Designing a nanobody against a DUF4177 domain-containing protein

The target is a DUF4177 domain-containing protein from Oscillatoriales: MQKWEYLLAEASPYPFGDKLITIYINGKEWRQWKDKTLYELVNYLGNEGWELVAFSHNSKSDNNYLIFKRPKMTI

The starting nanobody, numbered sequentially rather than by an antibody scheme: QVQLVESGGGLVQAGGSLRLSCAASGFTSRIISMHWYRQAPGKEREWVAAIIASDDDTHYADSVKGRFTISRDNAKNTVYLQMNSLKPEDTAVYYCNVKTRDEGGFFDKYWGQGTQVTVSS

Backbone model:
């Protein structure tokens, strides 16, 4: 049976831009990705083998939640 | 409860300066960023500046770069906006905004009531 590993990205953009103010990956802040775009983050994770499977915007907090998956490696 | 109280607004002539303050209290979640927004009569609220709590990095809208400076005092949970070289188009109600994140990954936003800034020519 195919097993999956998952990644949760939590990203807060500037209100009037596509650059990120803060980014959390599985609850850990990724400070080096500050001032990068959400587009750049998604493509970086894609190049690392992650498939985006869900995207949600919370208008109350003005935050983006992205769920990625990739095949879990056995060896 | 959570309170954000802005102060320091007023009337100033073009080319003058003002310093806004926002005192934050009652927060139980981690503050991750603090912001200033403004709203001129008949216009949409616009973002002005941000400071990131983890490293004090600052960001500005293009319209205020080089004239405005955001800063904060961690000991007092207070954010400031130093506004220099003021122009009539800076006339607006200025709002403090705080974004938080709890340990469960839930984000929230909080707003102050605003302080009026009027720049006369």
């Amino acid at each position: 049976m195919q097993k999956w590993e998952y990644l949760l990205a939590e990203a807060s953009p500037y209100p009037f831009g596509d650059k990120l103010i803060t980014i959390y990956i599985n609850g850990k802040e990724w400070r080096q990705w500050k001032d990068k775009t959400l587009y750049e983050l998604v493509n970086y994770l894609g190049n690392e083998g992650w498939e985006l499977v869900a995207f949600s915007h919370n208008s109350k907090s003005d935050n983006n939640y992205l769920i990625f998956k990739r095949p879990k490696m056995t060896i | 409860q959570v309170q954000l109280v802005e102060s320091g607004g007023g009337l100033v002539q073009a080319g003058g300066s003002l310093r806004l303050s926002c005192a934050a209290s009652g927060f139980t979640s981690r503050i991750i960023s603090m912001h200033w927004y403004r709203q001129a009569p008949g216009k949409e609220r616009e973002w002005v500046a941000a400071i990131i709590a983890s490293d004090d990095d600052t960001h500005y809208a293009d319209s205020v770069k080089g004239r405005f400076t955001i800063s904060r005092d961690n000991a007092k949970n207070t954010v400031y906006l130093q506004m220099n070289s003021l122009k009539p188009e800076d006339t607006a109600v200025y709002y403090c905004n705080v974004k938080t994140r709890d340990e469960g990954g839930f984000f929230d936003k909080y707003w102050g009531q605003g302080t009026q800034v009027t720049v006369s020519s």

All structures and binding outcomes here are computed predictions, with no measurements behind them.

Q: Are proline in place of the nanobody's Asp55 and glutamine in place of its Arg101 positive, negative or null for affinity?

A: Negative, by prediction. The mutations remove a charge each from the binding loops CDR2 and CDR3. Neither this mutant nor the starting design, our baseline, has a reliably modelled pose, so contacts cannot explain the drop.

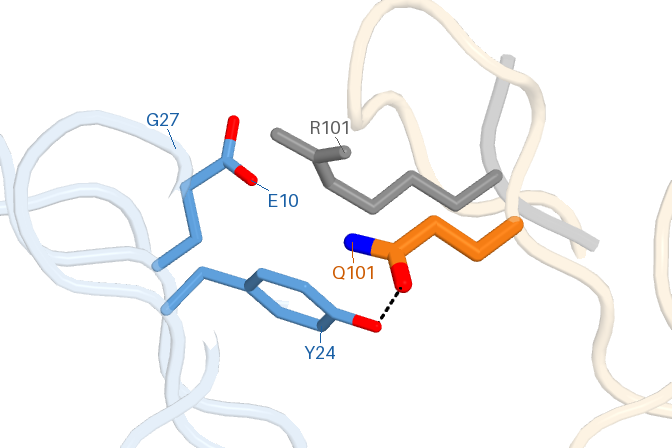
Glutamine in place of Arg101 near target Glu10 and Tyr24, with the old side chain gray, the new one orange and target residues blue. Throughout, dashed lines are the polar contacts of just the one model drawn; the description keeps to bonds found in a majority of the models.

Q: Do threonine in place of His59 and leucine in place of Phe107 cost us any binding?

A: Yes, predicted binding falls. CDR2 and CDR3 each give up an aromatic ring, but with no trustworthy pose before or after, the cause is unclear.

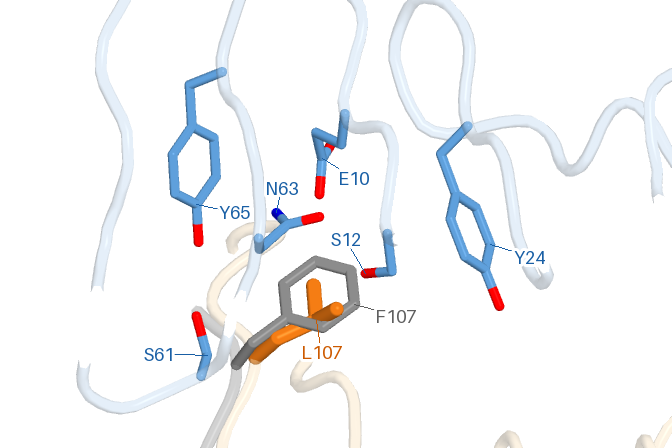
Leucine in place of Phe107, near target Tyr24, Asn63 and Tyr65.

Q: Do glutamate in place of Asp108 and arginine in place of Lys109 damage binding?

A: They don't; predicted binding improves greatly, and this mutant becomes the baseline. Both CDR3 mutations preserve charge, yet a well-defined pose emerges. Arg109 hydrogen-bonds to the target backbone at Ser59 and Lys60 and rests against Ser61 and Asp62, while Glu108 only grazes target Ser61. Arginine's broad, donor-rich tip may suit that backbone, though neither mutation is tested alone.

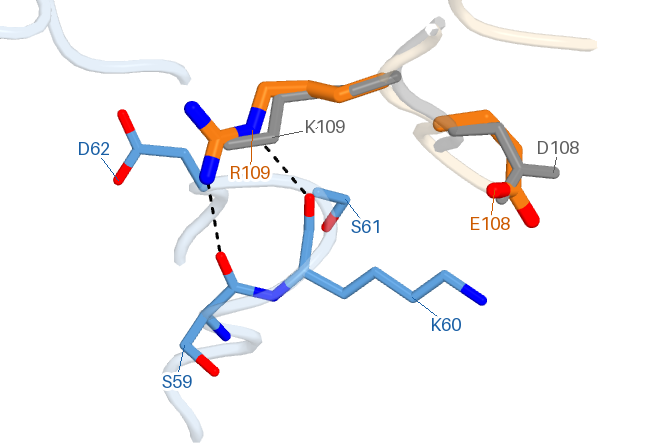
Glutamate in place of Asp108 and arginine in place of Lys109, beside target Ser59 through Asp62.

Q: What is the expected outcome of valine in place of Ile32 and glutamine in place of Arg101?

A: Probably much weaker binding, with no dependable pose. In the baseline, Ile32 in CDR1 only brushes the target, whereas Arg101 forms a salt bridge with target Glu10 and lies against Tyr24. Neutral glutamine cannot make that bridge, which may be the greater loss.

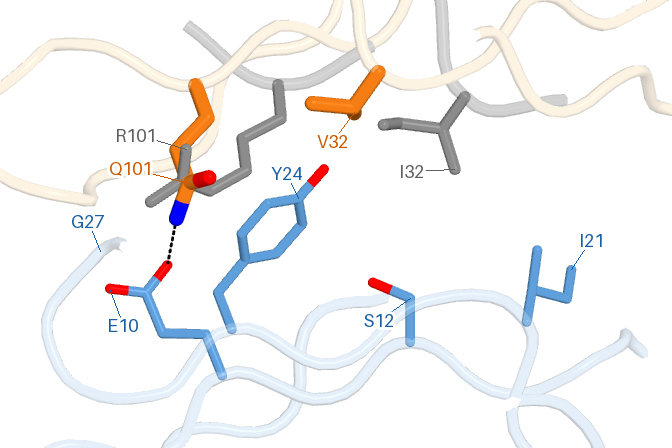
Valine in place of Ile32 and glutamine in place of Arg101, near target Glu10, Ile21 and Tyr24.

Q: How do lysine in place of Ser33 and leucine in place of Phe107 rate for affinity?

A: Strongly negative in the prediction, and the pose becomes uncertain. Ser33 in CDR1 just reaches target Ile21, while Phe107 nestles among target Glu10, Ser12, Tyr24 and Asn63. A long lysine might crowd the first site, and leucine might underfill the second.

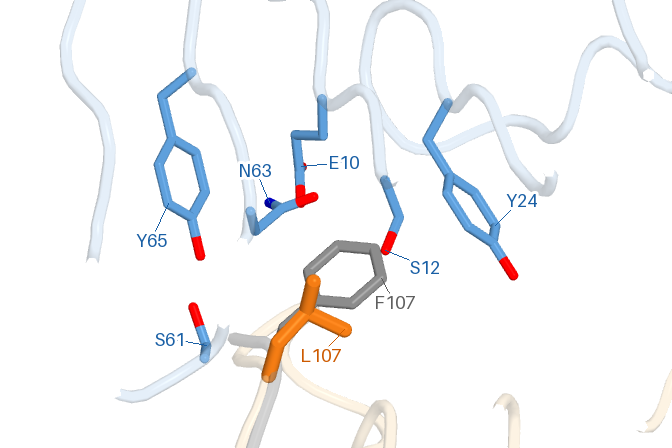
Leucine in place of Phe107, among target Glu10, Ser12, Tyr24 and Asn63.

Q: Is there a binding cost to leucine in place of Ile32, alanine in place of Ser54 and phenylalanine in place of Glu108?

A: Yes, a large predicted one, with no clear pose left. The original residues touch the target only lightly: Ile32 at Ser12, Ile21 and Tyr24, Ser54 (CDR2) at Arg31, and Glu108 at Ser61. Such faint contacts do not explain the loss.

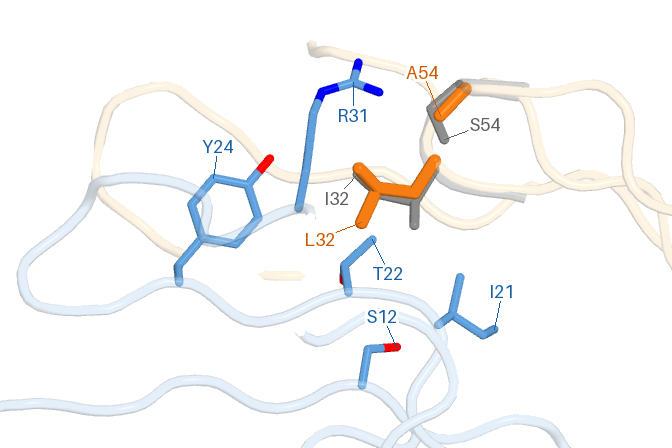
Leucine in place of Ile32 and alanine in place of Ser54, near target Ile21, Tyr24 and Arg31.

Q: Is binding damaged by tryptophan in place of Asp55, leucine in place of His59 and isoleucine in place of Lys99?

A: It is; modelled binding suffers badly, and the pose is unreliable. In the baseline, Asp55 pairs with target Lys34, His59 hydrogen-bonds to target Tyr14, and Lys99 in CDR3 hydrogen-bonds to target Ser12 and the backbone of Pro13 and Asp62. The hydrophobic replacements presumably cannot reproduce these polar links.

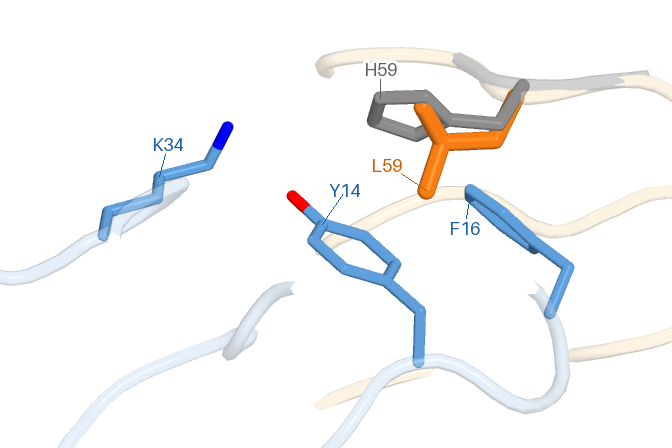
Leucine in place of His59, overlaid on the baseline pose near target Tyr14 and Phe16.

Q: What should we expect from leucine in place of Ile52 and aspartate in place of Glu108?

A: Sharply diminished predicted binding, without a settled pose. Ile52 in CDR2 sits against target Tyr14, Ile21 and Lys34, where leucine's different branching may fit poorly. However, aspartate also undoes half of the earlier successful pair, so Glu108 may matter more than its light contact suggests.

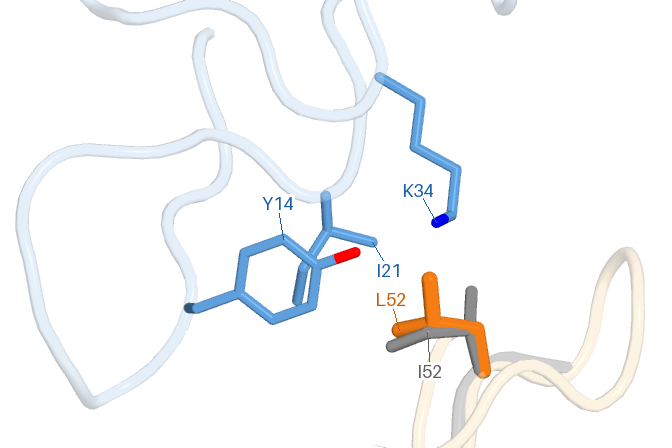
Leucine in place of Ile52, overlaid on the baseline pose near target Tyr14, Ile21 and Lys34.

Q: Are glycine in place of Ser33 and leucine in place of Ile52 positive, negative or null?

A: Very negative for computed affinity, with the pose again in doubt. Leucine's second appearance adds to the suspicion that shape matters at position 52, but glycine removes a side chain near target Ile21 and could also loosen CDR1.

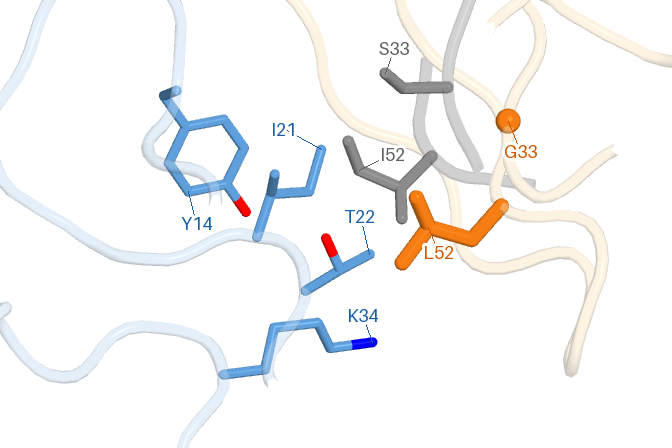
Glycine in place of Ser33 and leucine in place of Ile52, near target Tyr14, Ile21 and Lys34.

Q: Do lysine in place of Arg30 and asparagine in place of Arg109 cost us anything?

A: Yes, much predicted binding is lost, along with a credible pose. Arg30 in CDR1 forms a salt bridge with target Glu29, which lysine could preserve. Short, neutral asparagine seems the likelier problem, as it may not reach the target backbone at Ser59 and Lys60.

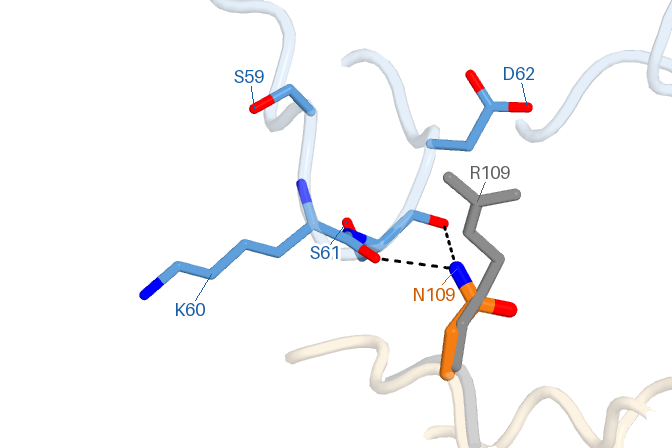
Asparagine in place of Arg109, beside target Ser59 through Asp62.

Q: Do proline in place of Ser33 and leucine in place of Phe107 harm binding?

A: They do; predicted binding drops steeply, and no firm pose remains. Proline may distort CDR1, while leucine removes the ring lying against target Tyr24. Leu107 has now appeared in three weaker-ranked mutants, though never alone.

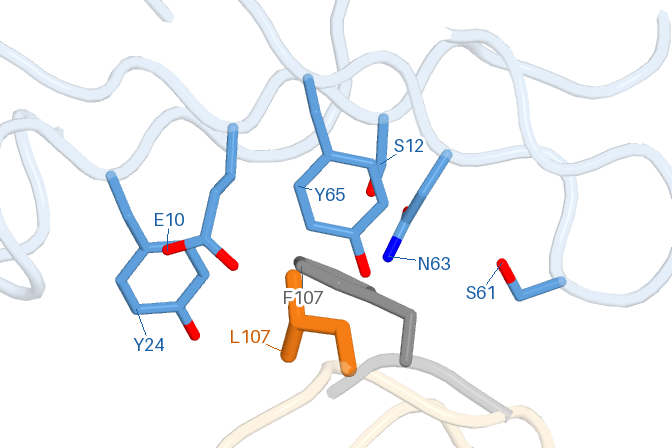
Leucine in place of Phe107, near target Glu10, Tyr24 and Tyr65.

Q: What is the expected outcome of aspartate in place of Ile52 and lysine in place of Arg109?

A: Probably diminished binding, though a pose survives. Asp52 trades isoleucine's packing for a salt bridge with target Lys34. Lys109 still meets target Ser61 but lacks arginine's backbone hydrogen bonds, and the nanobody's Lys99 swaps a backbone bond from target Pro13 to Ser61. The new contacts apparently do not repay the losses.

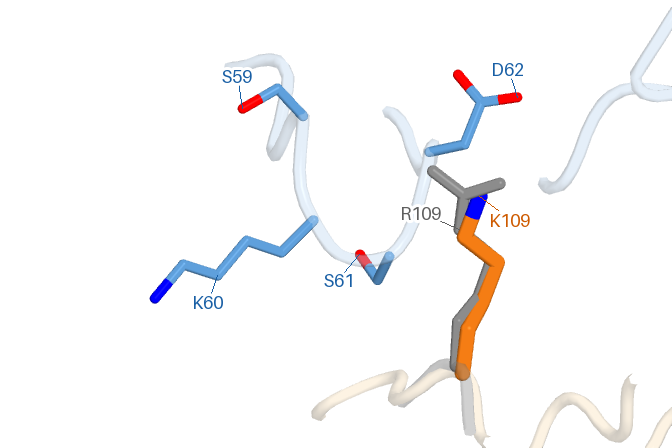
Lysine in place of Arg109, beside target Ser59 through Asp62.

Q: How do lysine in place of Arg30 and lysine in place of Arg101 rate for affinity?

A: Positive, by prediction, and both enter the baseline. Lys30 keeps the salt bridge to target Glu29, still near the like-charged Arg31, and Lys101 keeps the contacts with target Glu10 and Tyr24. The nanobody's Phe106 newly leans on target Tyr65, which may help; the mutated sites' own contacts do not explain the gain.

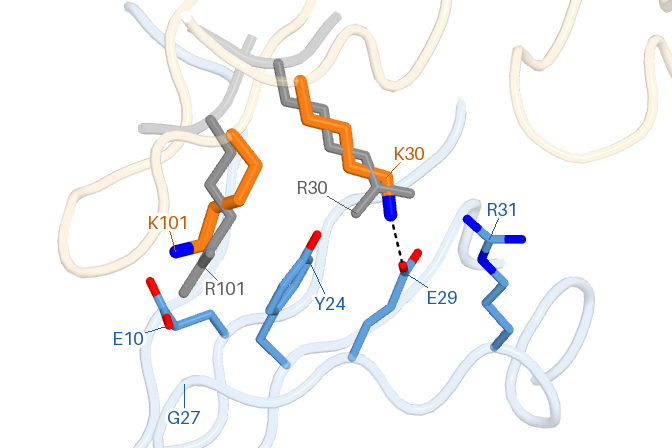
Lysines in place of Arg30 and Arg101, near target Glu10, Tyr24, Glu29 and Arg31.

Q: Is there a cost to arginine in place of Lys101, serine in place of Asp102 and tryptophan in place of Phe107?

A: No, predicted binding rises, and all three join the baseline. Trp107 retains phenylalanine's packing partners, adds a hydrogen bond to target Glu10, and packs against Tyr65 instead of bonding to it through the backbone. Arg101 makes the same contacts as lysine, and position 102 has no steady contact either way. Elsewhere, Lys30 gains a hydrogen bond to target Tyr24 and Lys99 a salt bridge to target Asp62, while Phe106 leaves target Tyr65. Tryptophan's larger ring and NH donor plausibly help, but their effect is not isolated.

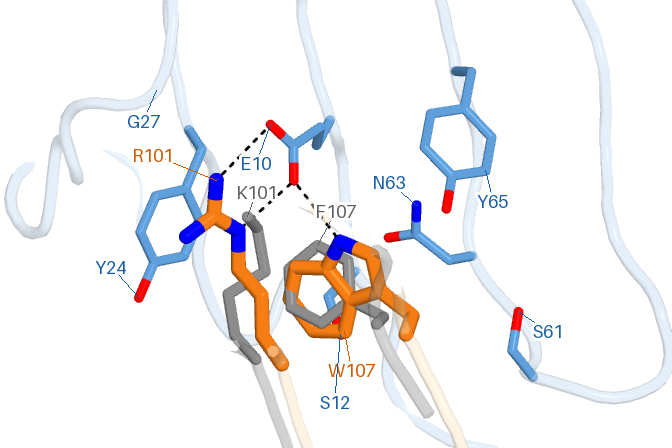
Arginine in place of Lys101 and tryptophan in place of Phe107, near target Glu10, Tyr24 and Tyr65.

Q: Do isoleucine in place of His35, asparagine in place of Asp55 and valine in place of His59 damage binding?

A: They do, severely, in the prediction. Ile35 in CDR1 still meets target Pro15, but Asn55 loses the salt bridge to target Lys34. Val59 touches target Tyr14 and Phe16 without histidine's hydrogen bond, and the nanobody's Ile52 and Ser54 lose some packing. Hydrophobic contact seems a poor substitute for these polar links.

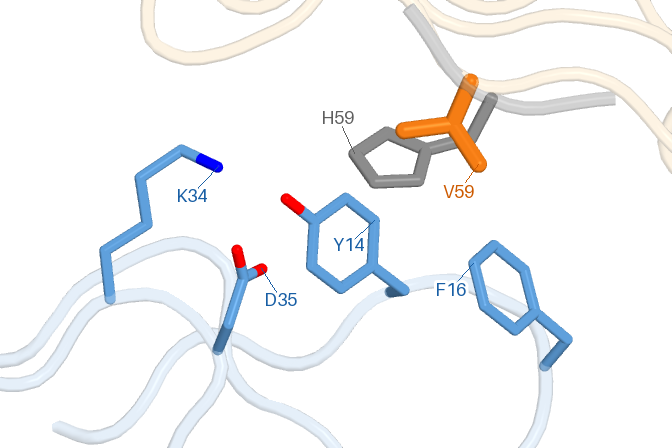
Valine in place of His59, near target Tyr14, Phe16 and Lys34.

Q: What should we expect from valine in place of Ile52 and phenylalanine in place of Asp57?

A: Far weaker modelled binding. Val52 meets target Thr22 instead of Tyr14, Ile21 and Lys34, and Phe57 in CDR2 touches target Lys34 without aspartate's salt bridge. Although new contacts form elsewhere, Lys30 loses its bonds to target Tyr24 and Glu29, suggesting that the interface shifts.

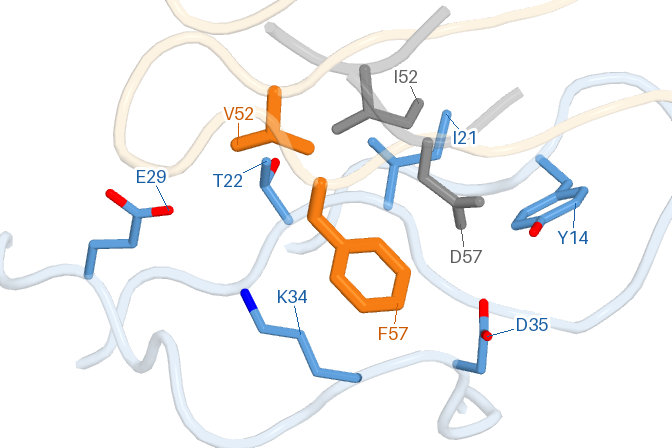
Valine in place of Ile52 and phenylalanine in place of Asp57, near target Tyr14, Thr22 and Lys34.

Q: Are alanine in place of Asp55, serine in place of Asp57 and leucine in place of Arg101 positive, negative or null?

A: Heavily negative for predicted affinity, leaving no convincing pose. Both acidic partners of target Lys34 disappear, as does the basic partner of target Glu10. Losing those salt bridges together is a likely cause.

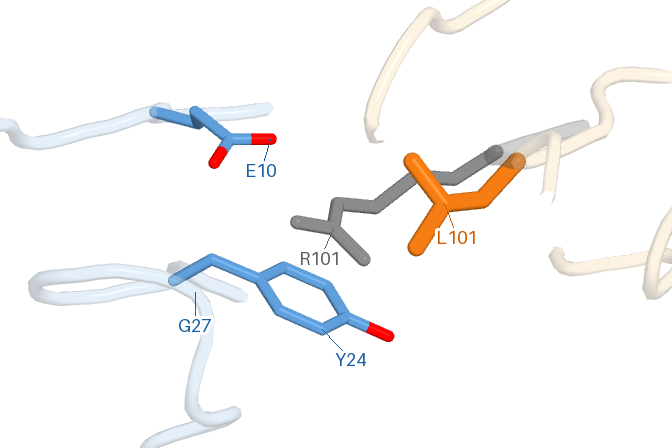
Leucine in place of Arg101, overlaid on the baseline pose near target Glu10 and Tyr24.

The best design carries Lys30, Ser102, Trp107, Glu108 and Arg109, has a confidently modelled interface, and is predicted to bind far better than the start: QVQLVESGGGLVQAGGSLRLSCAASGFTSKIISMHWYRQAPGKEREWVAAIIASDDDTHYADSVKGRFTISRDNAKNTVYLQMNSLKPEDTAVYYCNVKTRSEGGFWERYWGQGTQVTVSS

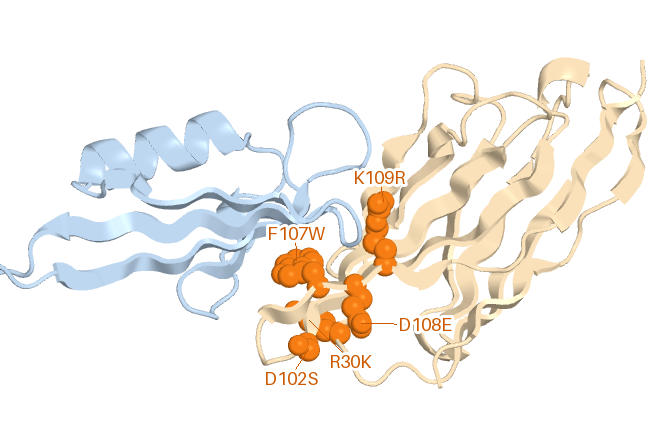
The final complex, with the target pale blue, the nanobody pale orange and side chains that differ from the start as orange spheres.

For this target, the predictions favor matched charges: lysine at nanobody position 30 for target Glu29, aspartates at 55 and 57 for Lys34, lysine at 99 for Asp62, and arginine or lysine at 101 for Glu10. They also favor arginine at 109 along the target's Ser59 loop, histidine at 59 to bond with Tyr14, isoleucine at 52 for packing, and a large aromatic at 107, with tryptophan in the best design. The nanobody's His35 and framework residues Tyr37 and Trp47 cover target Pro15.

The predictions disfavor neutralizing those salt bridges, trading hydrogen-bonding side chains for aliphatic ones, and replacing Ile32, Ser33 or Ile52, even conservatively. Because every mutant combines mutations, each preference remains an inference.